Mutating a two-helix minibinder against a Halorussus Roadblock/LAMTOR2 protein

The starting design is a 63-residue minibinder with two helices, and the modelling cannot settle on how it sits against its target, a Roadblock/LAMTOR2 domain-containing protein from Halorussus. The structures and changes in binding described here are all predictions rather than measurements.

Target: MHIRAGERVRQFVQQRVGTSLHCVGAYDMESFSVLYRSDEVERAFSDDGVDEYSELVRTVHRTLYEADRLNSAVGEPRCNLTYYGGMHVLLVPIDEENGVTVALSKESGTQFSEFADECLRRARAEVE

Starting binder: SMEEYFKRRQKEFEDQLFELMENHDQENTEETREKLNQFLDEFEAFLEAYRRWRRRERRRRRS

Folding the sequences together gives this model.
Amino acid sequence: MHIRAGERVRQFVQQRVGTSLHCVGAYDMESFSVLYRSDEVERAFSDDGVDEYSELVRTVHRTLYEADRLNSAVGEPRCNLTYYGGMHVLLVPIDEENGVTVALSKESGTQFSEFADECLRRARAEVE
Amino acid sequence: SMEEYFKRRQKEFEDQLFELMENHDQENTEETREKLNQFLDEFEAFLEAYRRWRRRERRRRRS
Repeated sequence: MHIRAGERVRQFVQQRVGTSLHCVGAYDMESFSVLYRSDEVERAFSDDGVDEYSELVRTVHRTLYEADRLNSAVGEPRCNLTYYGGMHVLLVPIDEENGVTVALSKESGTQFSEFADECLRRARAEVE
Repeated sequence: SMEEYFKRRQKEFEDQLFELMENHDQENTEETREKLNQFLDEFEAFLEAYRRWRRRERRRRRS
């Protein structure tokens, strides 16, 4: 688990987005450490909620590295970003066993989140 | 239990990290940065010890 890498990411992200930063965690395939959480997350999440979040993050990370043929063709995974309706979750894999995760408020949306929303809208539309 | 000990200690490290981050935010000096870095070294050492204990515990349970 690379908590120093997580602290570097927390400093960078917090400088960029300030109060929109909800959570930073460092993880490996067996464990998870919370390096930062906002007052909102502190009030809203139980220990069980953190456990669910950490298991989701590890599962996504593992899945990214299991795609051996794809990774050989297009390169190793660099980042995974999930746009939830209420939050955005960034997964930053360091290597096959370690990474950093960042949770941002939905108000920190970008051109990529608007693009993703348009793709989702088109996919859900009926095909004539 | 040892699992409860490690989880409690990890929470204590995490809480102290928040305090050291707040101190550094109030005064961005070489001293507060050095304190934060020394603390991160200690936290990393603790996490490695916890990881080693967890691996030994899994081996013991399988036998």

Each mutant is built on the best design so far, the incumbent, and compared with it. Mutations are always in the binder.

The first mutant is Leu40Ile, in the second helix, where the leucine has no reliable contacts to describe. The mutation is predicted to boost affinity for the target, and it is kept. The binder now has a defined pose, with Ile40 against Ile3, Arg4 and Glu7 of a target helix. The two side chains are equally large and similarly greasy, so the earlier branch in isoleucine may simply fit this surface better.

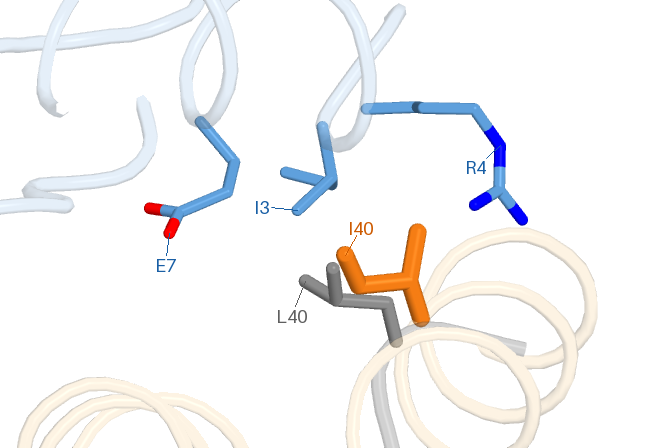
Leu40Ile beside target Ile3, Arg4 and Glu7, with the old side chain gray, the new one orange and target residues blue. Here and below, any dashes link polar atoms that lie close in one sampled model; some don't hold up in repeat predictions, and the text doesn't count them.

Glu44Leu replaces a glutamate that lies against target Ile3 and hydrogen-bonds to the backbone of target Ile3 and Arg4. It seems from the model that this is unfavorable to binding, and the pose becomes uncertain. Backbone NH groups at the start of a helix lack their usual partners, and a carboxylate can cap them. Leucine cannot, which probably explains the loss.

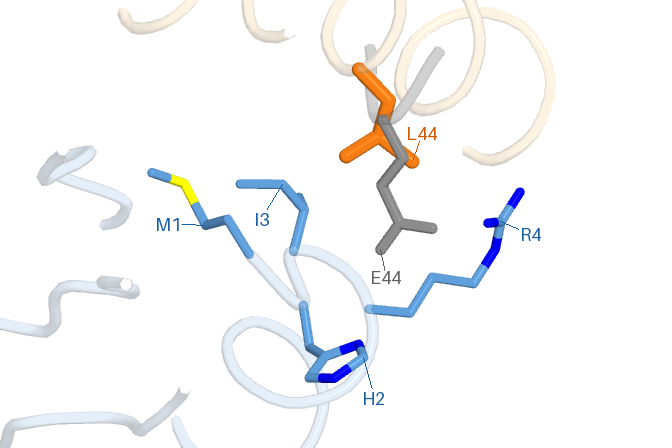
Glu44Leu with target Met1, His2, Ile3 and Arg4.

Phe43Asn changes the neighboring residue, whose ring also rests on target Ile3. Carrying it, the binder is predicted to be severely impaired in binding relative to the incumbent. No dependable pose remains, likely because a small polar amide is poor cover for a hydrophobic isoleucine.

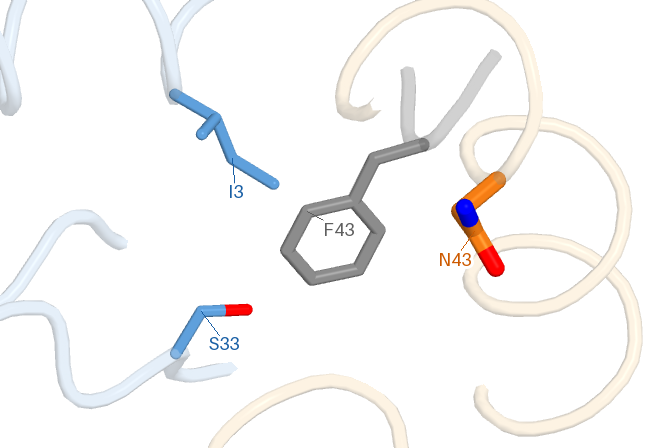
Phe43Asn with target Ile3 and Ser33.

Leu17His and Arg51Lys come together. Leu17, in the first helix, grazes target Ile3 and Leu35, while Arg51 only brushes target Glu30. With this pair, the binder forms a stronger predicted interaction than the incumbent does, and both are kept. His17 settles onto target Leu35, Lys51 stays marginal, and binder Met21 shifts from target Glu7 to Tyr36. The contacts change more around position 17, but neither mutation is tested alone.

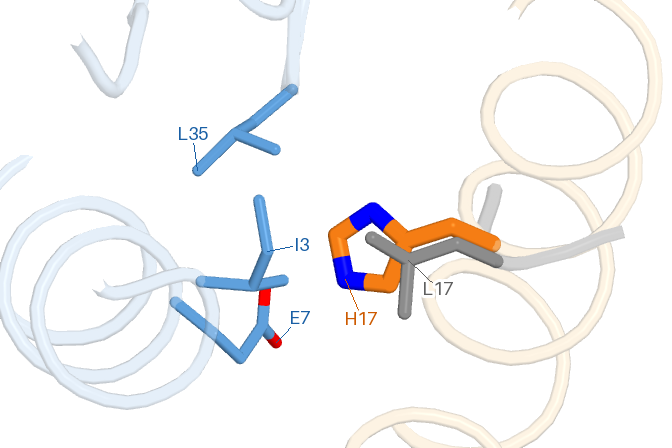
Leu17His with target Ile3, Glu7 and Leu35.

Leu36Tyr enlarges a second-helix residue that leans on target Glu7. The mutation compromises predicted affinity. Tyr36 of the binder keeps that contact and adds a hydrogen bond to Glu7, and binder Glu14 and His17 gain bonds to the backbone of target Val34 and Leu35. However, binder Ile40 loses touch with Glu7. The larger ring may disturb nearby packing by more than the new bonds repay.

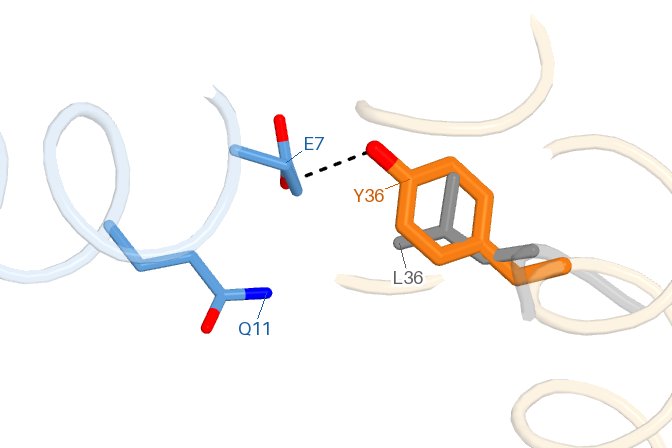
Leu36Tyr with target Glu7 and Gln11.

His17Asp swaps the ring lying on target Leu35 for a short acid. In the incumbent, it appears strongly unfavorable to modelled binding, and the binder can no longer be placed reliably. Aspartate plausibly offers Leu35 little to pack against while bringing negative charge near target Glu7.

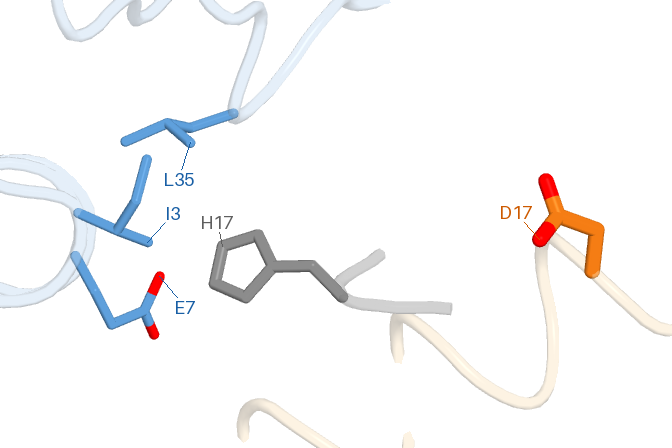
His17Asp, laid onto the earlier design's pose, with target Ile3, Glu7 and Leu35.

Gln10His alters a first-helix residue that hydrogen-bonds to the backbone of target Phe32. Carrying it, the binder is improved in predicted binding and becomes the incumbent. His10 bonds to target Ser33 instead, binder Glu14 moves from Ser33 to the backbone of Val34, and binder Leu47 reaches target Met1. The histidine may let the helix seat better along this target strand.

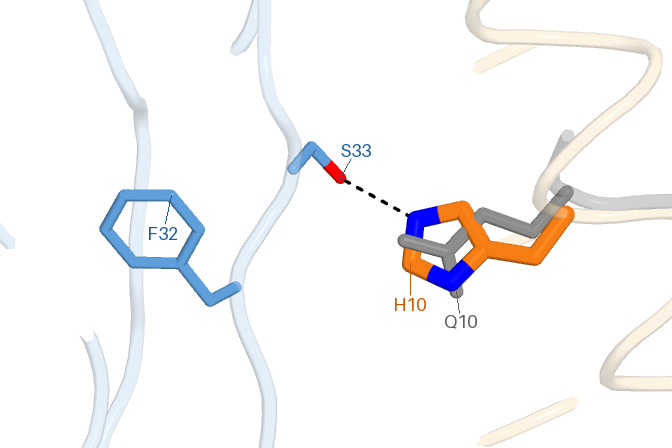
Gln10His with target Phe32 and Ser33.

Phe18Met replaces a first-helix ring that sits on target Tyr36. The resulting interaction is predicted to roughly match the incumbent's, so the mutation is not adopted. Met18 touches both Tyr36 and Arg37 of the target, and its flexible reach may just offset the loss of the ring.

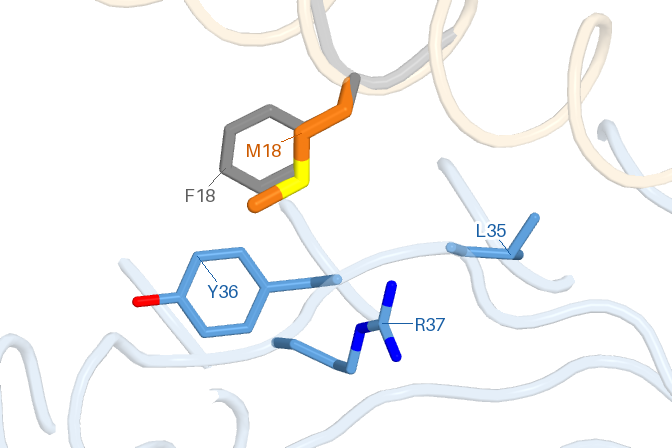
Phe18Met with target Leu35, Tyr36 and Arg37.

Leu36Val and Phe43Tyr change the residues resting on target Glu7 and Ile3, respectively. Together they compromise computed affinity. Tyr43 stays on Ile3 and adds a hydrogen bond to target Ser33, but Val36 has no lasting contact, and binder Met21 slips from target Tyr36 to Glu7. Valine may be too short, although a cost from the new hydroxyl cannot be excluded.

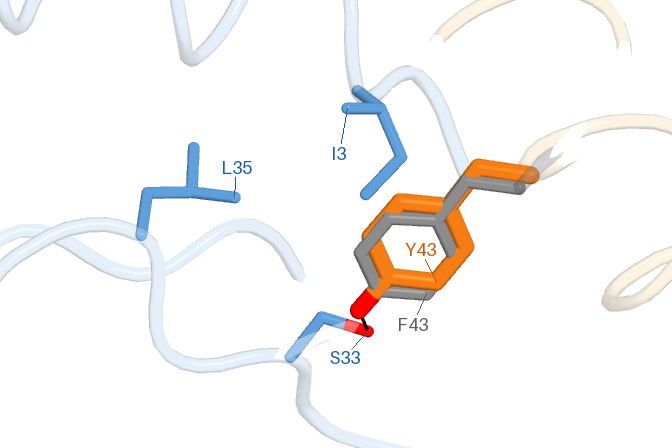
Phe43Tyr with target Ile3, Ser33 and Leu35.

Asn37Asp puts a charge on a second-helix residue that hydrogen-bonds to target Arg4 through both side chain and backbone. It seems inconsequential for predicted binding, and the incumbent stays. Asp37 keeps the backbone bond and packs against Arg4 in a salt bridge. An exposed ion pair is often worth little more than the hydrogen bond it replaces, since both charges must give up water.

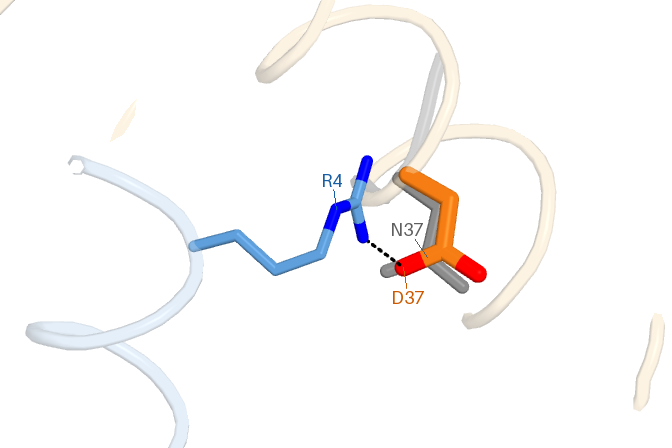
Asn37Asp with target Arg4.

His17Ala removes a ring that, in the current incumbent, both covers target Leu35 and hydrogen-bonds to target Glu7. The mutant is impaired in modelled binding. Ala17 makes no sustained contact, and binder Met21 leaves target Tyr36 for Glu7 and Leu35. Histidine likely suits this spot because it serves a greasy neighbor and an acidic one at once.

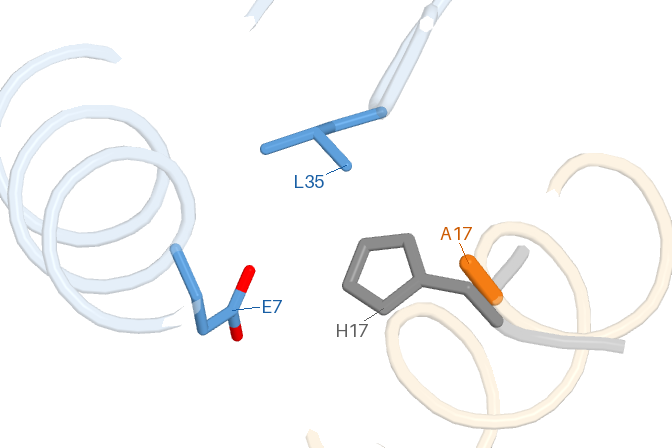
His17Ala with target Glu7 and Leu35.

Another mutant combines Glu14Trp, Met21Trp, Leu36Ser and Arg58Lys. On the target, the old residues respectively bond to the Val34 backbone, lie on Arg10 and Tyr36, lean on Glu7, and form a salt bridge with Glu30. The predicted interaction is far weaker than the incumbent's, with no trustworthy pose. Crowding by the tryptophans and the loss of existing contacts are both plausible, but the blame cannot be divided.

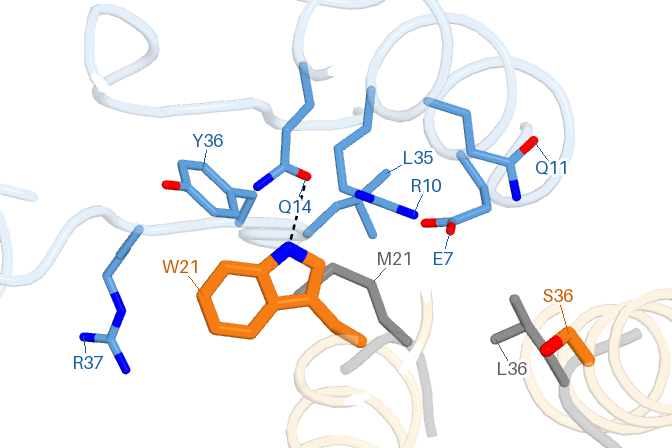
Met21Trp and Leu36Ser with target Glu7, Arg10, Gln11, Gln14, Leu35, Tyr36 and Arg37.

Phe18Met returns with Met21Ala. Phe18 rests on target Tyr36, and Met21 on target Arg10 and Tyr36. The pair boosts predicted affinity, and both are kept. Met18 now spreads across target Leu35, Tyr36 and Arg37, while Ala21 only skims target Glu7 and Arg10. Since Phe18Met alone made little difference, the gain points to Met21Ala or to the combination. A small residue at 21 may give Met18 room to settle.

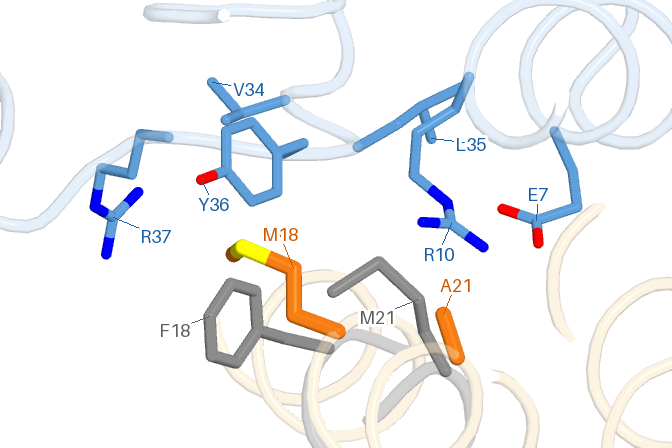
Phe18Met and Met21Ala with target Glu7, Arg10, Val34, Leu35, Tyr36 and Arg37.

Asp15Gln and Asn37Asp alter a first-helix salt bridge to target Arg37 and the hydrogen bonding to target Arg4. Placed in the incumbent, they appear inconsequential for computed binding and are not kept. Gln15 loses steady contact, and Asp37 pairs with Arg4. Binder Lys11 also trades an unfavorable closeness to target Arg37 for a salt bridge with target Asp47.

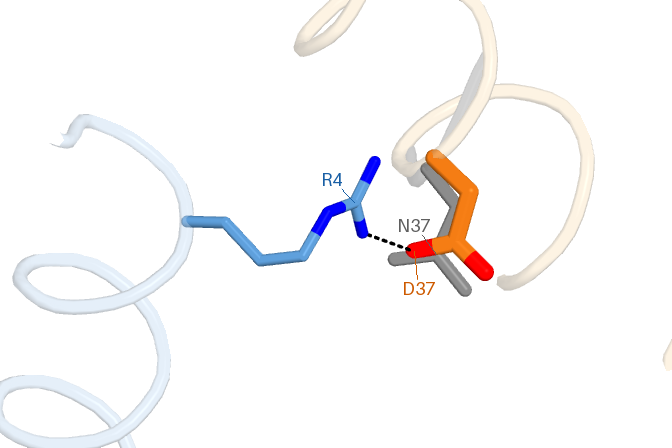
Asn37Asp, from the double mutant, with target Arg4.

Asn37Asp is then tried alone in this incumbent, again replacing the amide bonded to target Arg4. The binder is essentially unchanged in predicted binding, and the asparagine stays. The salt bridge forms and the backbone bond persists, so Arg4 seems about equally well served by an amide or an acid.

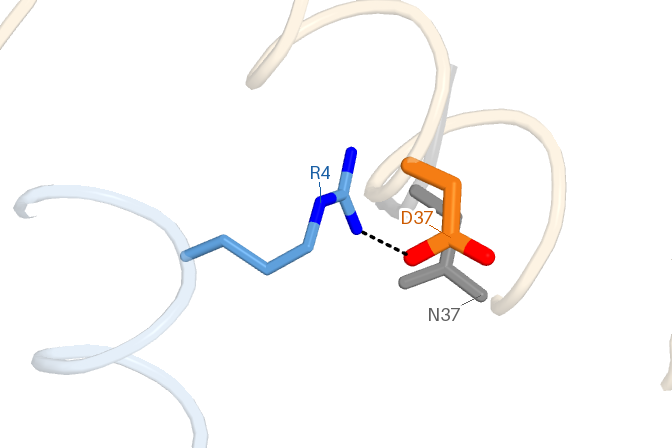
Asn37Asp with target Arg4.

His10Gln, His17Leu, Met18Phe and Ile40Leu restore four starting residues. On the target, His10 bonds to Ser33, His17 engages Glu7 and Leu35, Met18 spans Leu35 to Arg37, and Ile40 meets Ile3, Arg4 and Glu7. The modelled interaction is much weaker than the incumbent's.

Gln10 returns to the target Phe32 backbone, Leu17 keeps only Leu35, and Phe18 keeps only Tyr36. Leu40 touches the same residues as Ile40, yet binder Glu44 gives up its backbone bonds to target Ile3 and Arg4 for a salt bridge with Arg4, and binder Asn37 loses its backbone bond to Arg4. The grip on the start of the target helix seems to slip, though no single reversion can be blamed.

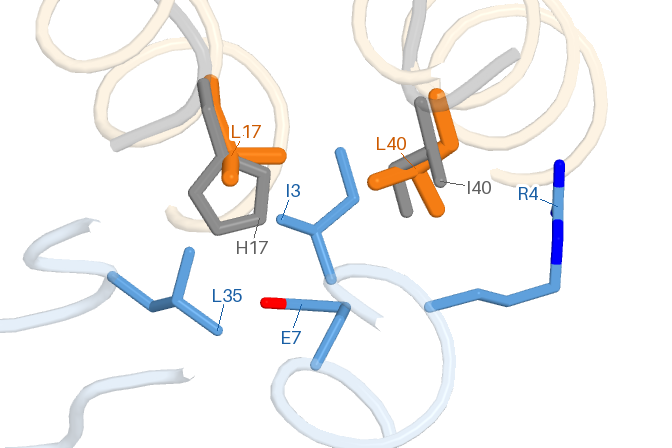
Ile40Leu and His17Leu with target Ile3, Arg4, Glu7 and Leu35.

Asp15Gln by itself replaces the acid paired with target Arg37. The mutation is predicted to leave affinity about where it was, and it is not adopted. Gln15 makes no regular contact, while binder Lys11 again finds target Asp47. Either the original salt bridge contributes little or the new one compensates.

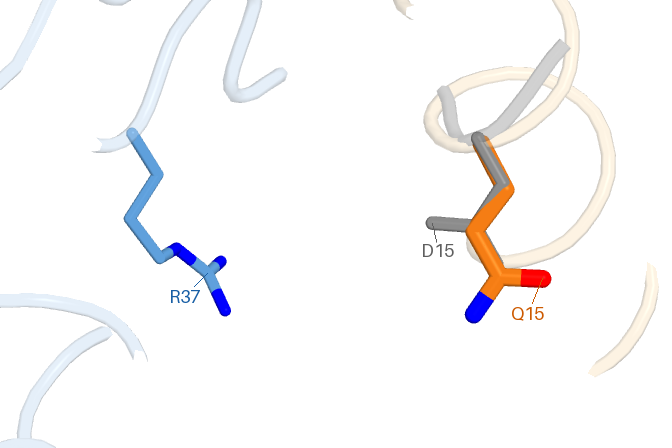
Asp15Gln with target Arg37.

Glu22Ala, Gln26Arg, Asn37Asp and Phe39His arrive together. Of the old residues, only Asn37 consistently touches the target, at Arg4. The set appears favorable to predicted binding, and all four are kept. Asp37 forms its salt bridge and binder His17 now also packs against target Glu7, but Ala22, Arg26 and His39 have no steady target partners. Asn37Asp alone was neutral, so the other mutations probably contribute indirectly, in a way the contacts do not explain.

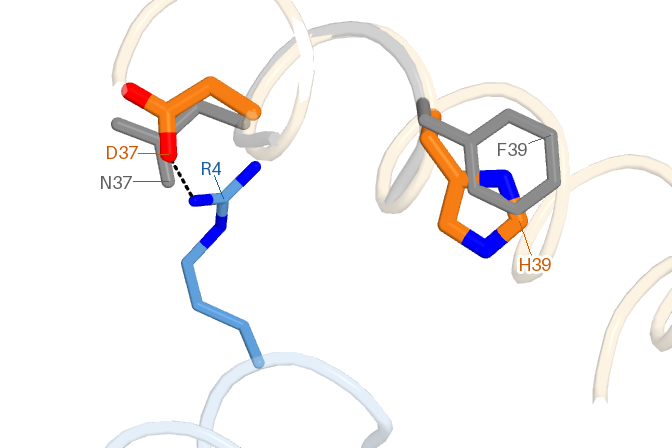
Asn37Asp and Phe39His with target Arg4.

His10Thr shortens the residue hydrogen-bonded to target Ser33. Carrying it, the binder is impaired in predicted binding relative to the incumbent. Thr10 hardly reaches Ser33, and binder Met18 loses a contact with target Val34. Glutamine is long enough to reach the strand yet also fared worse than histidine, so both reach and geometry probably matter.

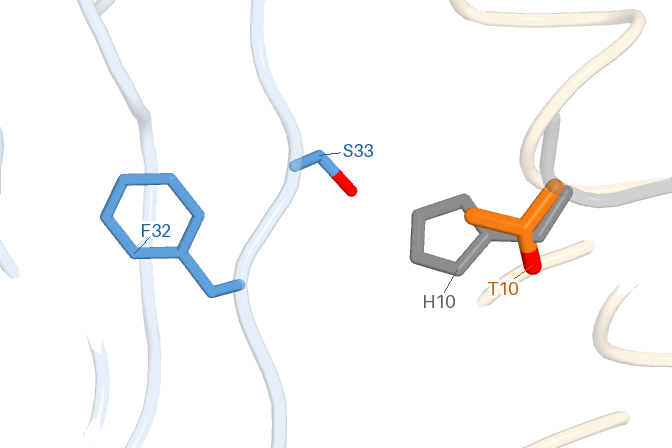
His10Thr with target Phe32 and Ser33.

The best design overall carries Gln10His, Leu17His, Phe18Met, Met21Ala, Glu22Ala, Gln26Arg, Asn37Asp, Phe39His, Leu40Ile and Arg51Lys. It is predicted to bind far better than the starting design, with a confidently modelled interface.

Final binder: SMEEYFKRRHKEFEDQHMELAANHDRENTEETREKLDQHIDEFEAFLEAYKRWRRRERRRRRS

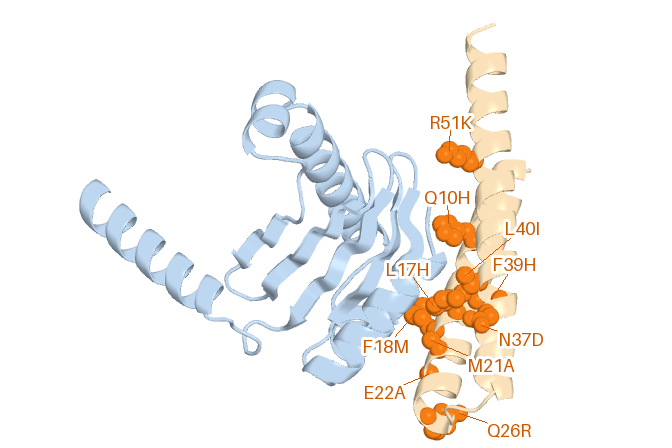
The final complex, with the target pale blue, the binder pale orange and side chains that differ from the start as orange spheres.

Against this target, the predictions favor hydrophobic cover around Ile3, supplied by binder Ile40, Phe43 and Leu47, with binder Glu44 capping the backbone at the start of that target helix. Leucine is the preferred residue tried at binder position 36, beside target Glu7, and position 37 accepts an amide or an acid facing target Arg4.

Along the target strand, they favor binder His10 bonding to Ser33, Glu14 bonding to the Val34 backbone, His17 bridging Leu35 and the helix residue Glu7, and a flexible Met18 paired with a small Ala21. Salt bridges surround this core, from binder Asp25 to target Arg10, binder Asp41 to target Arg4, and binder Arg54, Arg55 and Arg58 to target Glu30, though none of these is tested alone.

The predictions argue against a small polar residue at binder position 43, a hydrophobic replacement for Glu44, an acid or alanine at 17, threonine at 10 and tyrosine at 36. They also give little reward for an added hydrogen bond or salt bridge when the packing around it does not hold.